# Mutating a minibinder against a bacterial glucosamidase-like protein

Target sequence: MALGVTSEEQLEAFLLQNNHHIGLSTARHLARLYIEESAIEGVNPDVAFTQMCLETGFLRFGGDVDSQQHNYCGLGVTGKGEKGLSFIDSRTGVRAHIQHLKAYASTEKLNTDLVDERFRFVERGSAEEIVDLTGKWATDTQYDKKIRSLLHRLGQI

Starting binder sequence: LLLLEELTPEQRKRRRELRLESYKEQIEFFEELIPKIENPKARKRAEEFLESVKEHKRRFENGEPPEEIRKDPIPGGPNMANFLFADD

The two are predicted to dock like this:
């Protein structure tokens, strides 16, 4: 466990507070998956979880990605109507997200079998800080600030 | 972004070795991929990406720190894969 150590209960509460239509079991399941998969790869779960919240609109989806794809981080989404990648279940989708974030953040080897089809296209370790994600992970010029805002709000739970 | 403590000198040396290995692996991946790309514009973009990765590797081998190298983003960066897999 590292910086921004949040409990499963804090993550699920954050999600439910920002989307009243999500069932408790769904929020709890995803919070647990993010903690577990992040720990396996040594990724900060608070960053990954807040990225998911930003990318999916707190699981509202409603953009190019359909909730049944289990694509929590916009992999393969171009903004031109393409749906992006699909994964067989929530754990695999979360695993792909964590692997993709690790690709940007580190040169360390994966501890799980590769499921992120875009992993090998990332220059490893090219975004070691939240500020580096802007312009690399996403074209949004305020991306890092949005993530930091969500992290601050999470810390208030 | 990572759950890491401050690195020891031995851990920093290992990270340097892994970074060199990652460049090698990515170069090999693109060298295998590029001949299979049928779209001429996509192939050219992949070739430009590969040359940029090779240049970043040379700068790193010559002692330039990674934080300086990443200030020069590779053309086609994070959207390269979308271009290759998206409808042309």
């Amino acid at each position: 466990m590292a910086l921004g150590v949040t409990s499963e209960e804090q993550l699920e509460a954050f999600l439910l507070q920002n989307n009243h239509h999500i069932g408790l079991s769904t929020a709890r399941h995803l919070a647990r998956l993010y903690i577990e998969e992040s720990a396996i790869e040594g990724v900060n779960p608070d960053v990954a979880f807040t990225q998911m919240c930003l990318e999916t609109g707190f699981l509202r989806f409603g953009g190019d990605v359909d909730s049944q794809q289990h694509n929590y981080c916009g992999l393969g989404v171009t903004g031109k109507g393409e749906k992006g990648l699909s994964f067989i279940d929530s754990r695999t989708g979360v695993r792909a997200h964590i692997q993709h974030l690790k690709a940007y953040a580190s040169t360390e080897k994966l501890n799980t079998d590769l499921v992120d089809e875009r992993f090998r296209f990332v220059e490893r370790g090219s975004a070691e800080e939240i500020v580096d994600l802007t312009g690399k992970w996403a074209t949004d010029t305020q991306y890092d600030k949005k993530i930091r805002s969500l992290l601050h709000r999470l810390g208030q739970i | 972004l990572l759950l890491l403590e401050e690195l020891t000198p031995e851990q920093r040396k290992r990270r340097r070795e892994l970074r060199l290995e990652s460049y090698k692996e990515q170069i090999e991946f693109f060298e295998e991929l590029i001949p299979k790309i049928e779209n001429p514009k996509a192939r050219k973009r992949a070739e430009e990406f590969l040359e940029s990765v090779k240049e970043h590797k040379r700068r790193f081998e010559n002692g330039e720190p990674p934080e300086e190298i990443r200030k020069d983003p590779i053309p086609g960066g994070p959207n390269m894969a979308n271009f290759l897999f998206a409808d042309d």

The target was a bacterial mannosyl-glycoprotein endo-beta-N-acetylglucosamidase-like domain-containing protein, or possibly one domain of it, and the binder was an 88-residue minibinder. All structures and effects on binding described here were computed, and none was measured in a laboratory.

The site combined a hydrophobic patch with charged surroundings. In the starting model, binder F29, F30, L33, A81, L84 and F85 gathered around target F121. The binder's first helix formed salt bridges with target E108, K109 and E128. Its second helix reached target E123, its third met target E128 and D132, and its fourth lay against target G76, T78 and R118.

Each trial mutated the best design so far, called the template, and was compared with it.

## 1. L3W

With L3W, predicted binding showed essentially no change from the template. Binder L3, in the N-terminal loop, had made no stable contact. The tryptophan hydrogen-bonded to the backbone of target E41 and lay against target G42, V43, K102, S106 and E108. Binder L1 and L2 gained backbone hydrogen bonds to the target, while binder N82 lost its bond to target R118. The cost of ordering a loose terminus may have offset the added contacts. The starting design remained the template.

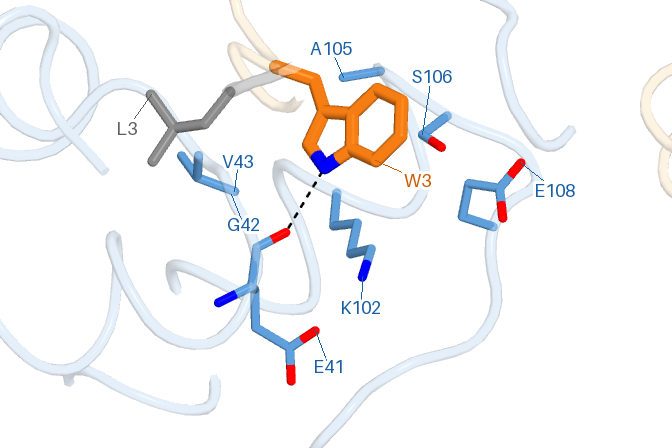
L3W near target E41, G42, K102 and E108, with the old binder laid onto the new pose, the old side chain in gray, the new one in orange and target residues in blue. Only one of the repeated predictions is pictured each time, with dashes for its possible hydrogen bonds; the text goes by what most predictions agree on, which may be fewer bonds.

## 2. L3Y

L3Y was predicted to be neutral for binding. The tyrosine settled on much the same surface as the tryptophan, touching target G42, K102, A105, S106 and E108. The backbone of binder L1 and L2 again bonded to the target, at N44 and E128. Neither aromatic residue turned its extra contacts into an advantage, which suggested that anchoring the tail here was worth little. Leucine was kept.

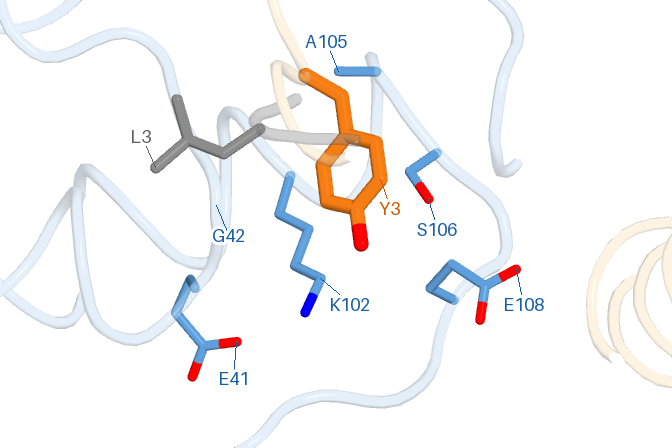
L3Y near target G42, K102, A105, S106 and E108, with the old binder laid onto the new pose.

## 3. R15Y/R19N

As for R15Y/R19N, the binder ended up with far worse predicted binding. Both arginines, on the binder's first helix, had formed salt bridges with target E128. R19 had also touched target T107 and hydrogen-bonded to the backbone of target R124. The variant could not be placed reliably on the target, so its contacts were unknown. Removing positive charge beside E128 was a plausible cause, though the effects of the two mutations could not be separated. Both were discarded.

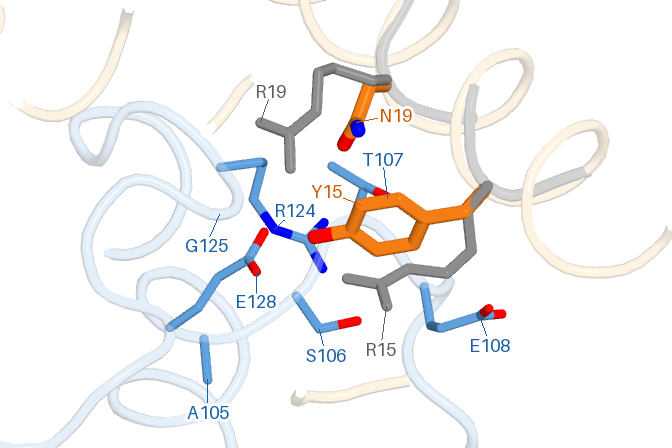
R15Y/R19N near target T107, R124 and E128, with the variant laid onto the template's pose.

## 4. L4F/E21R

Carrying L4F/E21R, the binder formed a modelled interaction with the target that was stronger than the template's. In the N-terminal loop, binder L4 had lacked a stable contact, and F4 only grazed target M1. On the first helix, binder E21 had formed a salt bridge with target K109, whereas R21 put a positive charge near that lysine. Elsewhere, binder I74 gained contact with target K136 and binder F83 with target T78, while binder N82 lost its hydrogen bond to target R118.

The local contacts did not explain the gain, since trading a salt bridge for like charges would ordinarily be unfavorable. Neither mutation could be credited alone, and both entered the template.

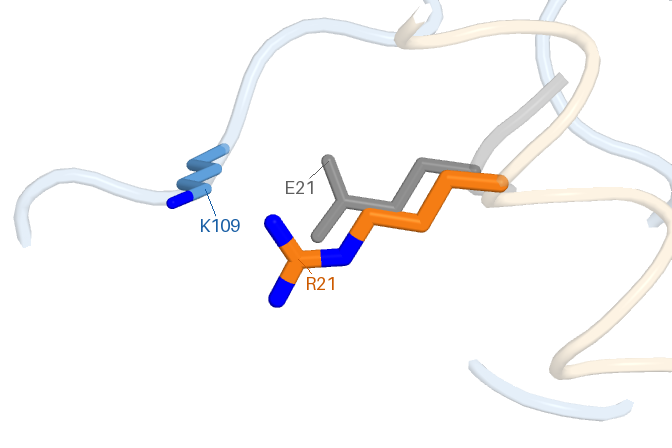
E21R beside target K109.

## 5. P78A

P78A gave a computed improvement on the template. Binder P78, in the loop before the fourth helix, had rested against target G135, K136, A138 and T139. Alanine kept these contacts except the one with A138, so added contact could not account for the result. Proline restricts backbone geometry, and removing it may have let the binder's loop fit the target's loop with less strain. P78A was carried forward.

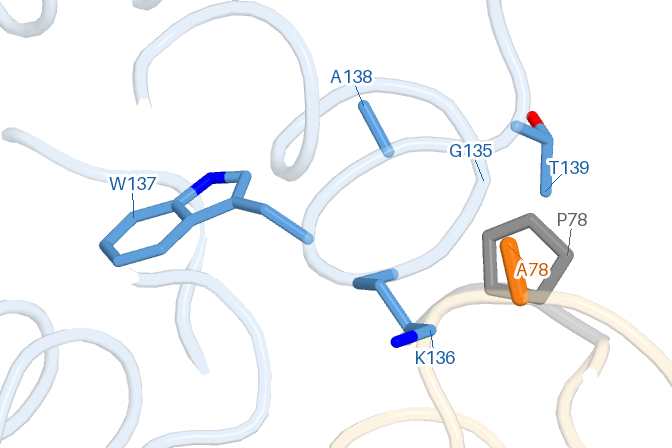
P78A beside target G135, K136, W137, A138 and T139.

## 6. N79K

N79K was strongly unfavorable for predicted binding. In the same binder loop, N79 had shared a backbone-to-backbone hydrogen bond with target K136. It had also lain against target W137 and bonded to that residue's backbone. Lysine lost these interactions and merely brushed target T139. Binder A81 gained contact with target R118 and F121, but binder L2, F49 and I74 lost contacts. The short amide of asparagine probably held the two loops together in a way that a long, charged side chain could not. N79 was retained.

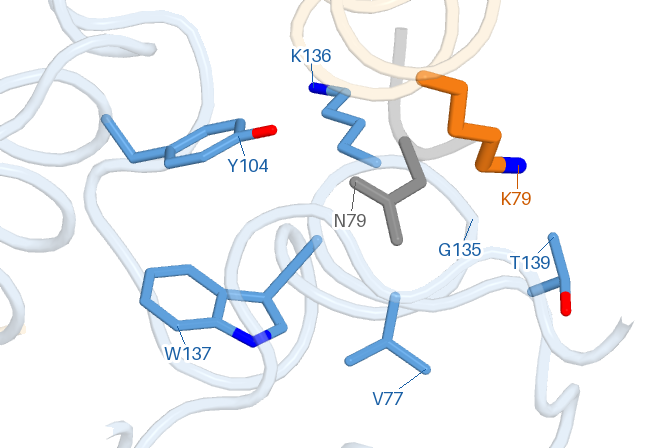
N79K with target V77, Y104, K136, W137 and T139.

## 7. N82H

As for N82H, the binder ended up binding worse in the prediction. In the template, binder N82 on the fourth helix hydrogen-bonded to the backbone of target G74, G76 and V77 and nestled against target L75, G76 and V77. Histidine kept the interactions with G74, L75 and G76, and its backbone bonded to target R118, but it lost hold of V77. The ring appeared to match this glycine-rich loop less well than the smaller amide. The template was unchanged.

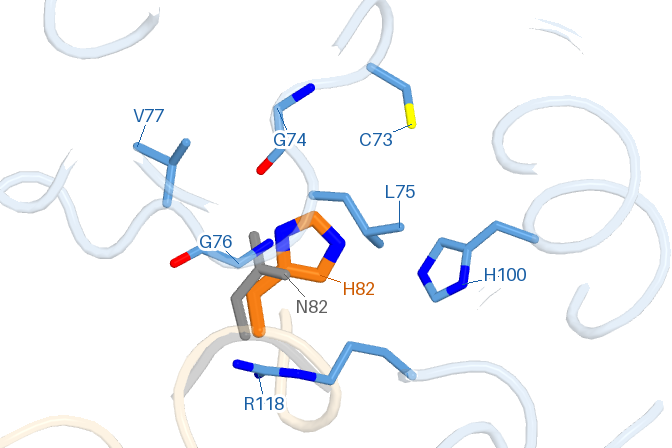
N82H with target G74, L75, G76, V77 and R118.

## 8. L2A/R19Y

Carrying L2A/R19Y, the binder was expected to interact far more weakly than the template. Binder L2, near the N terminus, had shared a backbone hydrogen bond with target E128 and touched target E129, while A2 made no lasting contact. On the first helix, binder Y19 still met target T107 but replaced the arginine's salt bridge to E128 with a hydrogen bond. The pose shifted, with binder R21, P73 and A81 gaining contacts and binder F49, I74 and A78 losing some.

Together with trial 3, this suggested that E128 favored a positive partner at binder position 19, although R19 had not been mutated alone. The pair was dropped.

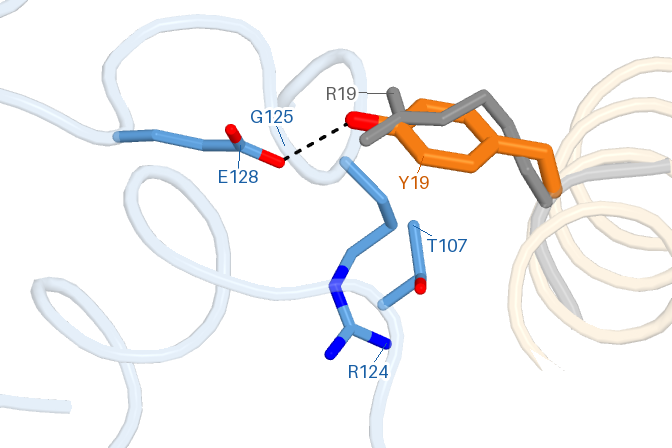
R19Y with target T107, R124, G125 and E128.

## 9. Q26N

Q26N was a predicted improvement on the template. Binder Q26, on the first helix, had hydrogen-bonded to the backbone of target R120 and V122, and asparagine did the same with a side chain one methylene shorter. Binder Y23 and V53 gained contact with target E123, as did binder A81 with target R118, while binder L2 left target E129. The shorter link may have seated the helices more snugly, with less flexibility to lose on binding. Q26N joined the template.

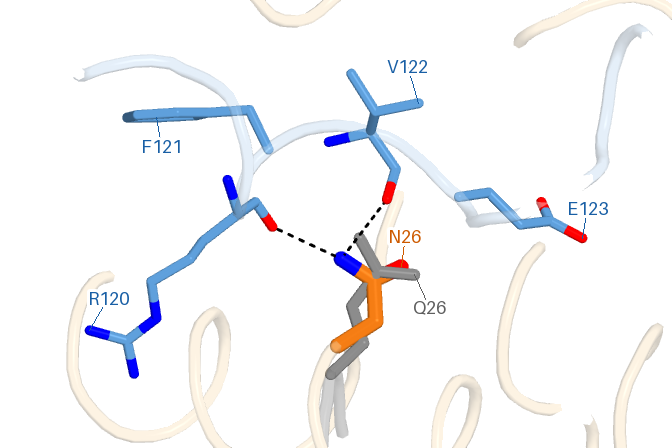
Q26N with target R120, F121, V122 and E123.

## 10. V53K

V53K was computed to be highly unfavorable for binding. Binder V53, on the second helix, had leaned against target E123, and lysine formed a salt bridge with that residue. However, the pose shifted. Binder A78 gave up its packing against target G135, K136 and T139 for backbone hydrogen bonds to K136 and W137 and contact with W137. The new charge pair apparently did not repay the rearrangement that came with the longer side chain. Valine stayed.

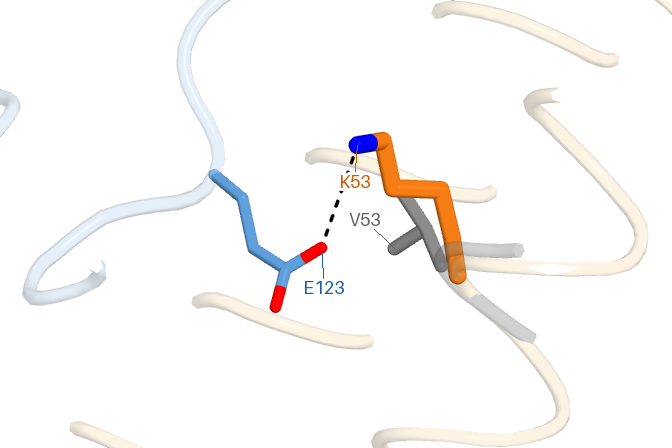
V53K beside target E123.

## 11. V53A

As for V53A, the binder ended up with weaker modelled binding. Alanine scarcely reached target E123, against which valine had fitted. With both a longer and a shorter residue faring worse, the likely requirement was a compact side chain big enough to fill the space beside the glutamate. The mutation was not kept.

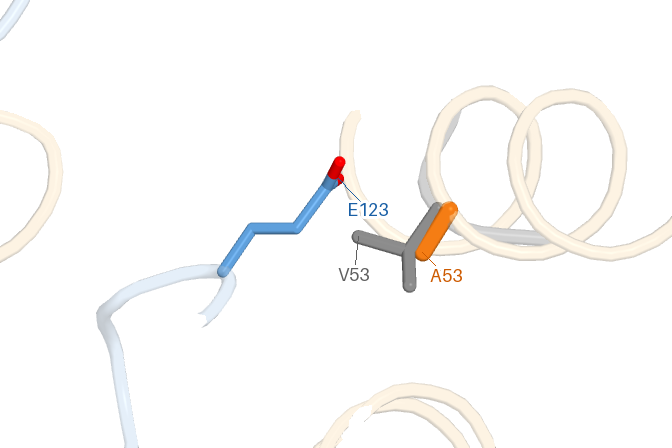
V53A beside target E123.

## 12. Y23M

Carrying Y23M, the binder formed a predicted interaction far weaker than the template's. Binder Y23, on the first helix, had pressed against target E123, whereas methionine made only marginal contact. Binder F85 gained contact with target R118. The broad, rigid ring may have supported E123 and nearby binder side chains better than flexible methionine, although the contacts alone did not explain so large a drop. Y23 was retained.

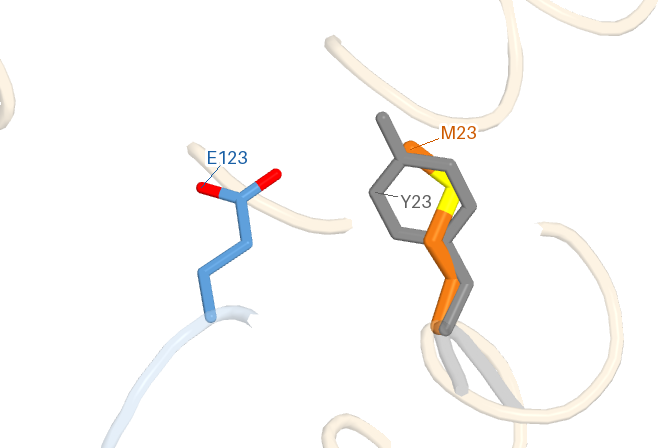
Y23M beside target E123.

## 13. A81L

A81L produced a large regression from the template in computed binding. Binder A81, on the fourth helix, had sat against target R118 and hydrogen-bonded to it through its own backbone. No dependable pose emerged for the variant. Because leucine could in principle make the same backbone bond, crowding by its larger side chain was the likelier explanation. Alanine was kept.

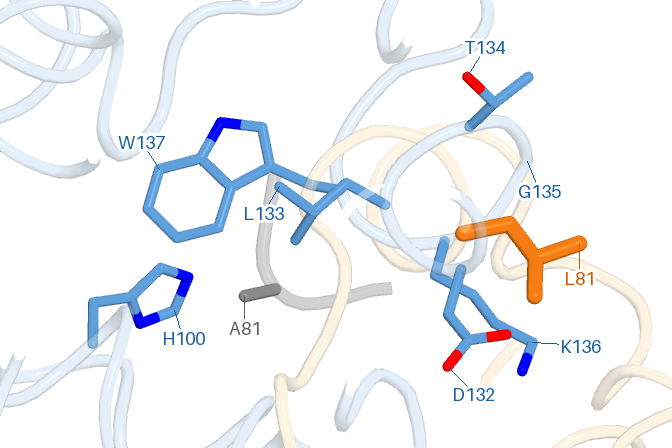
A81L near target H100, D132, K136 and W137, with the variant laid onto the template's pose.

## 14. V53R

V53R was unfavorable for predicted binding. Arginine preserved valine's contact with target E123, added a salt bridge to it and hydrogen-bonded to the backbone of target F121. Binder A81 gained contact with F121, while binder N82 lost its packing against target V77. The penalty was smaller than with lysine, perhaps because the packing against E123 survived. Even so, confining a long, charged side chain and stripping it of water may have cost more than the new bonds returned. The template kept valine.

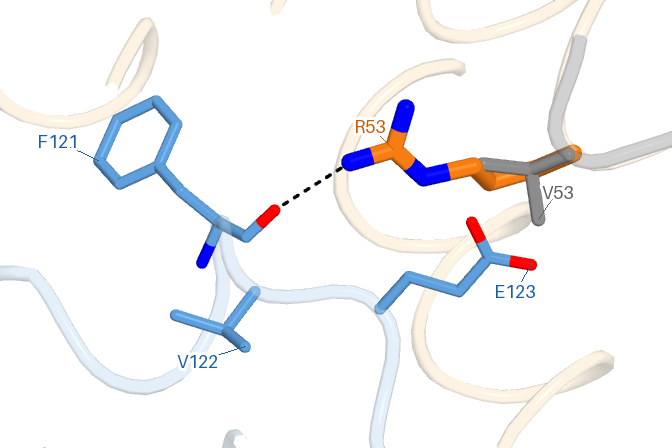
V53R with target F121, V122 and E123.

## 15. L18K

As for L18K, the binder was predicted to bind far worse. Binder L18, on the first helix, had lain against target E108, and the lysine variant had no trustworthy placement on the target. Although lysine could in principle pair with E108, it would also add positive charge near target K109 and binder R14 and R21. Repulsion or lost nonpolar contact may have been responsible, but neither could be checked without a pose. L18K was discarded.

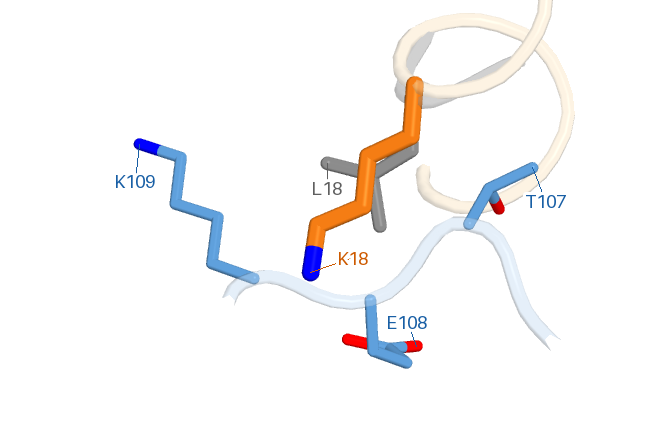
L18K near target T107, E108 and K109, with the variant laid onto the template's pose.

## The resulting design

The best design came from trial 9 and carried L4F/E21R/Q26N/P78A. Its predicted binding was far better than the starting design's, and its interface was modelled with confidence.

Final binder sequence: LLLFEELTPEQRKRRRELRLRSYKENIEFFEELIPKIENPKARKRAEEFLESVKEHKRRFENGEPPEEIRKDPIPGGANMANFLFADD

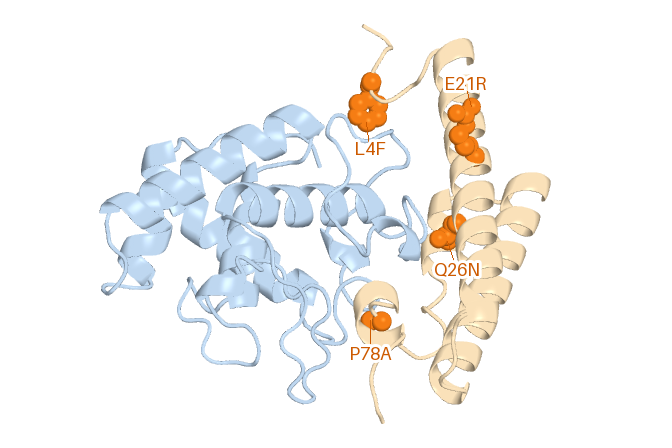
The whole final complex, with the target in pale blue, the binder in pale orange and the side chains that differ from the start as orange spheres.

## What this target wants from a binder

The predictions favored a design that surrounded target F121 with hydrophobic side chains, here binder F29, F30, L33, L84 and F85, although no trial tested them. Around this cluster they favored short amides that bonded to the target's backbone: binder N26 at target R120 and V122, binder N79 at target W137, and binder N82 at target G74, G76 and V77. Alanine was preferred to proline at binder position 78 and to leucine at 81.

Beside target E123, the models preferred close packing from an aromatic Y23 and a compact V53 on the binder. Target E108 was better served by binder L18 than by lysine, with binder R14 supplying the salt bridge. Target E128 paired with binder R19 and R70, though the case for keeping R19 rested on double mutations. Likewise, L4F/E21R was supported only as a pair.

The predictions argued against lysine at binder positions 18, 53 and 79, alanine or arginine at 53, methionine at 23 and histidine at 82. Aromatic residues at binder position 3 brought no clear benefit. Overall, a close fit to the target's loops appeared to matter more for predicted binding than extra contacts or new salt bridges.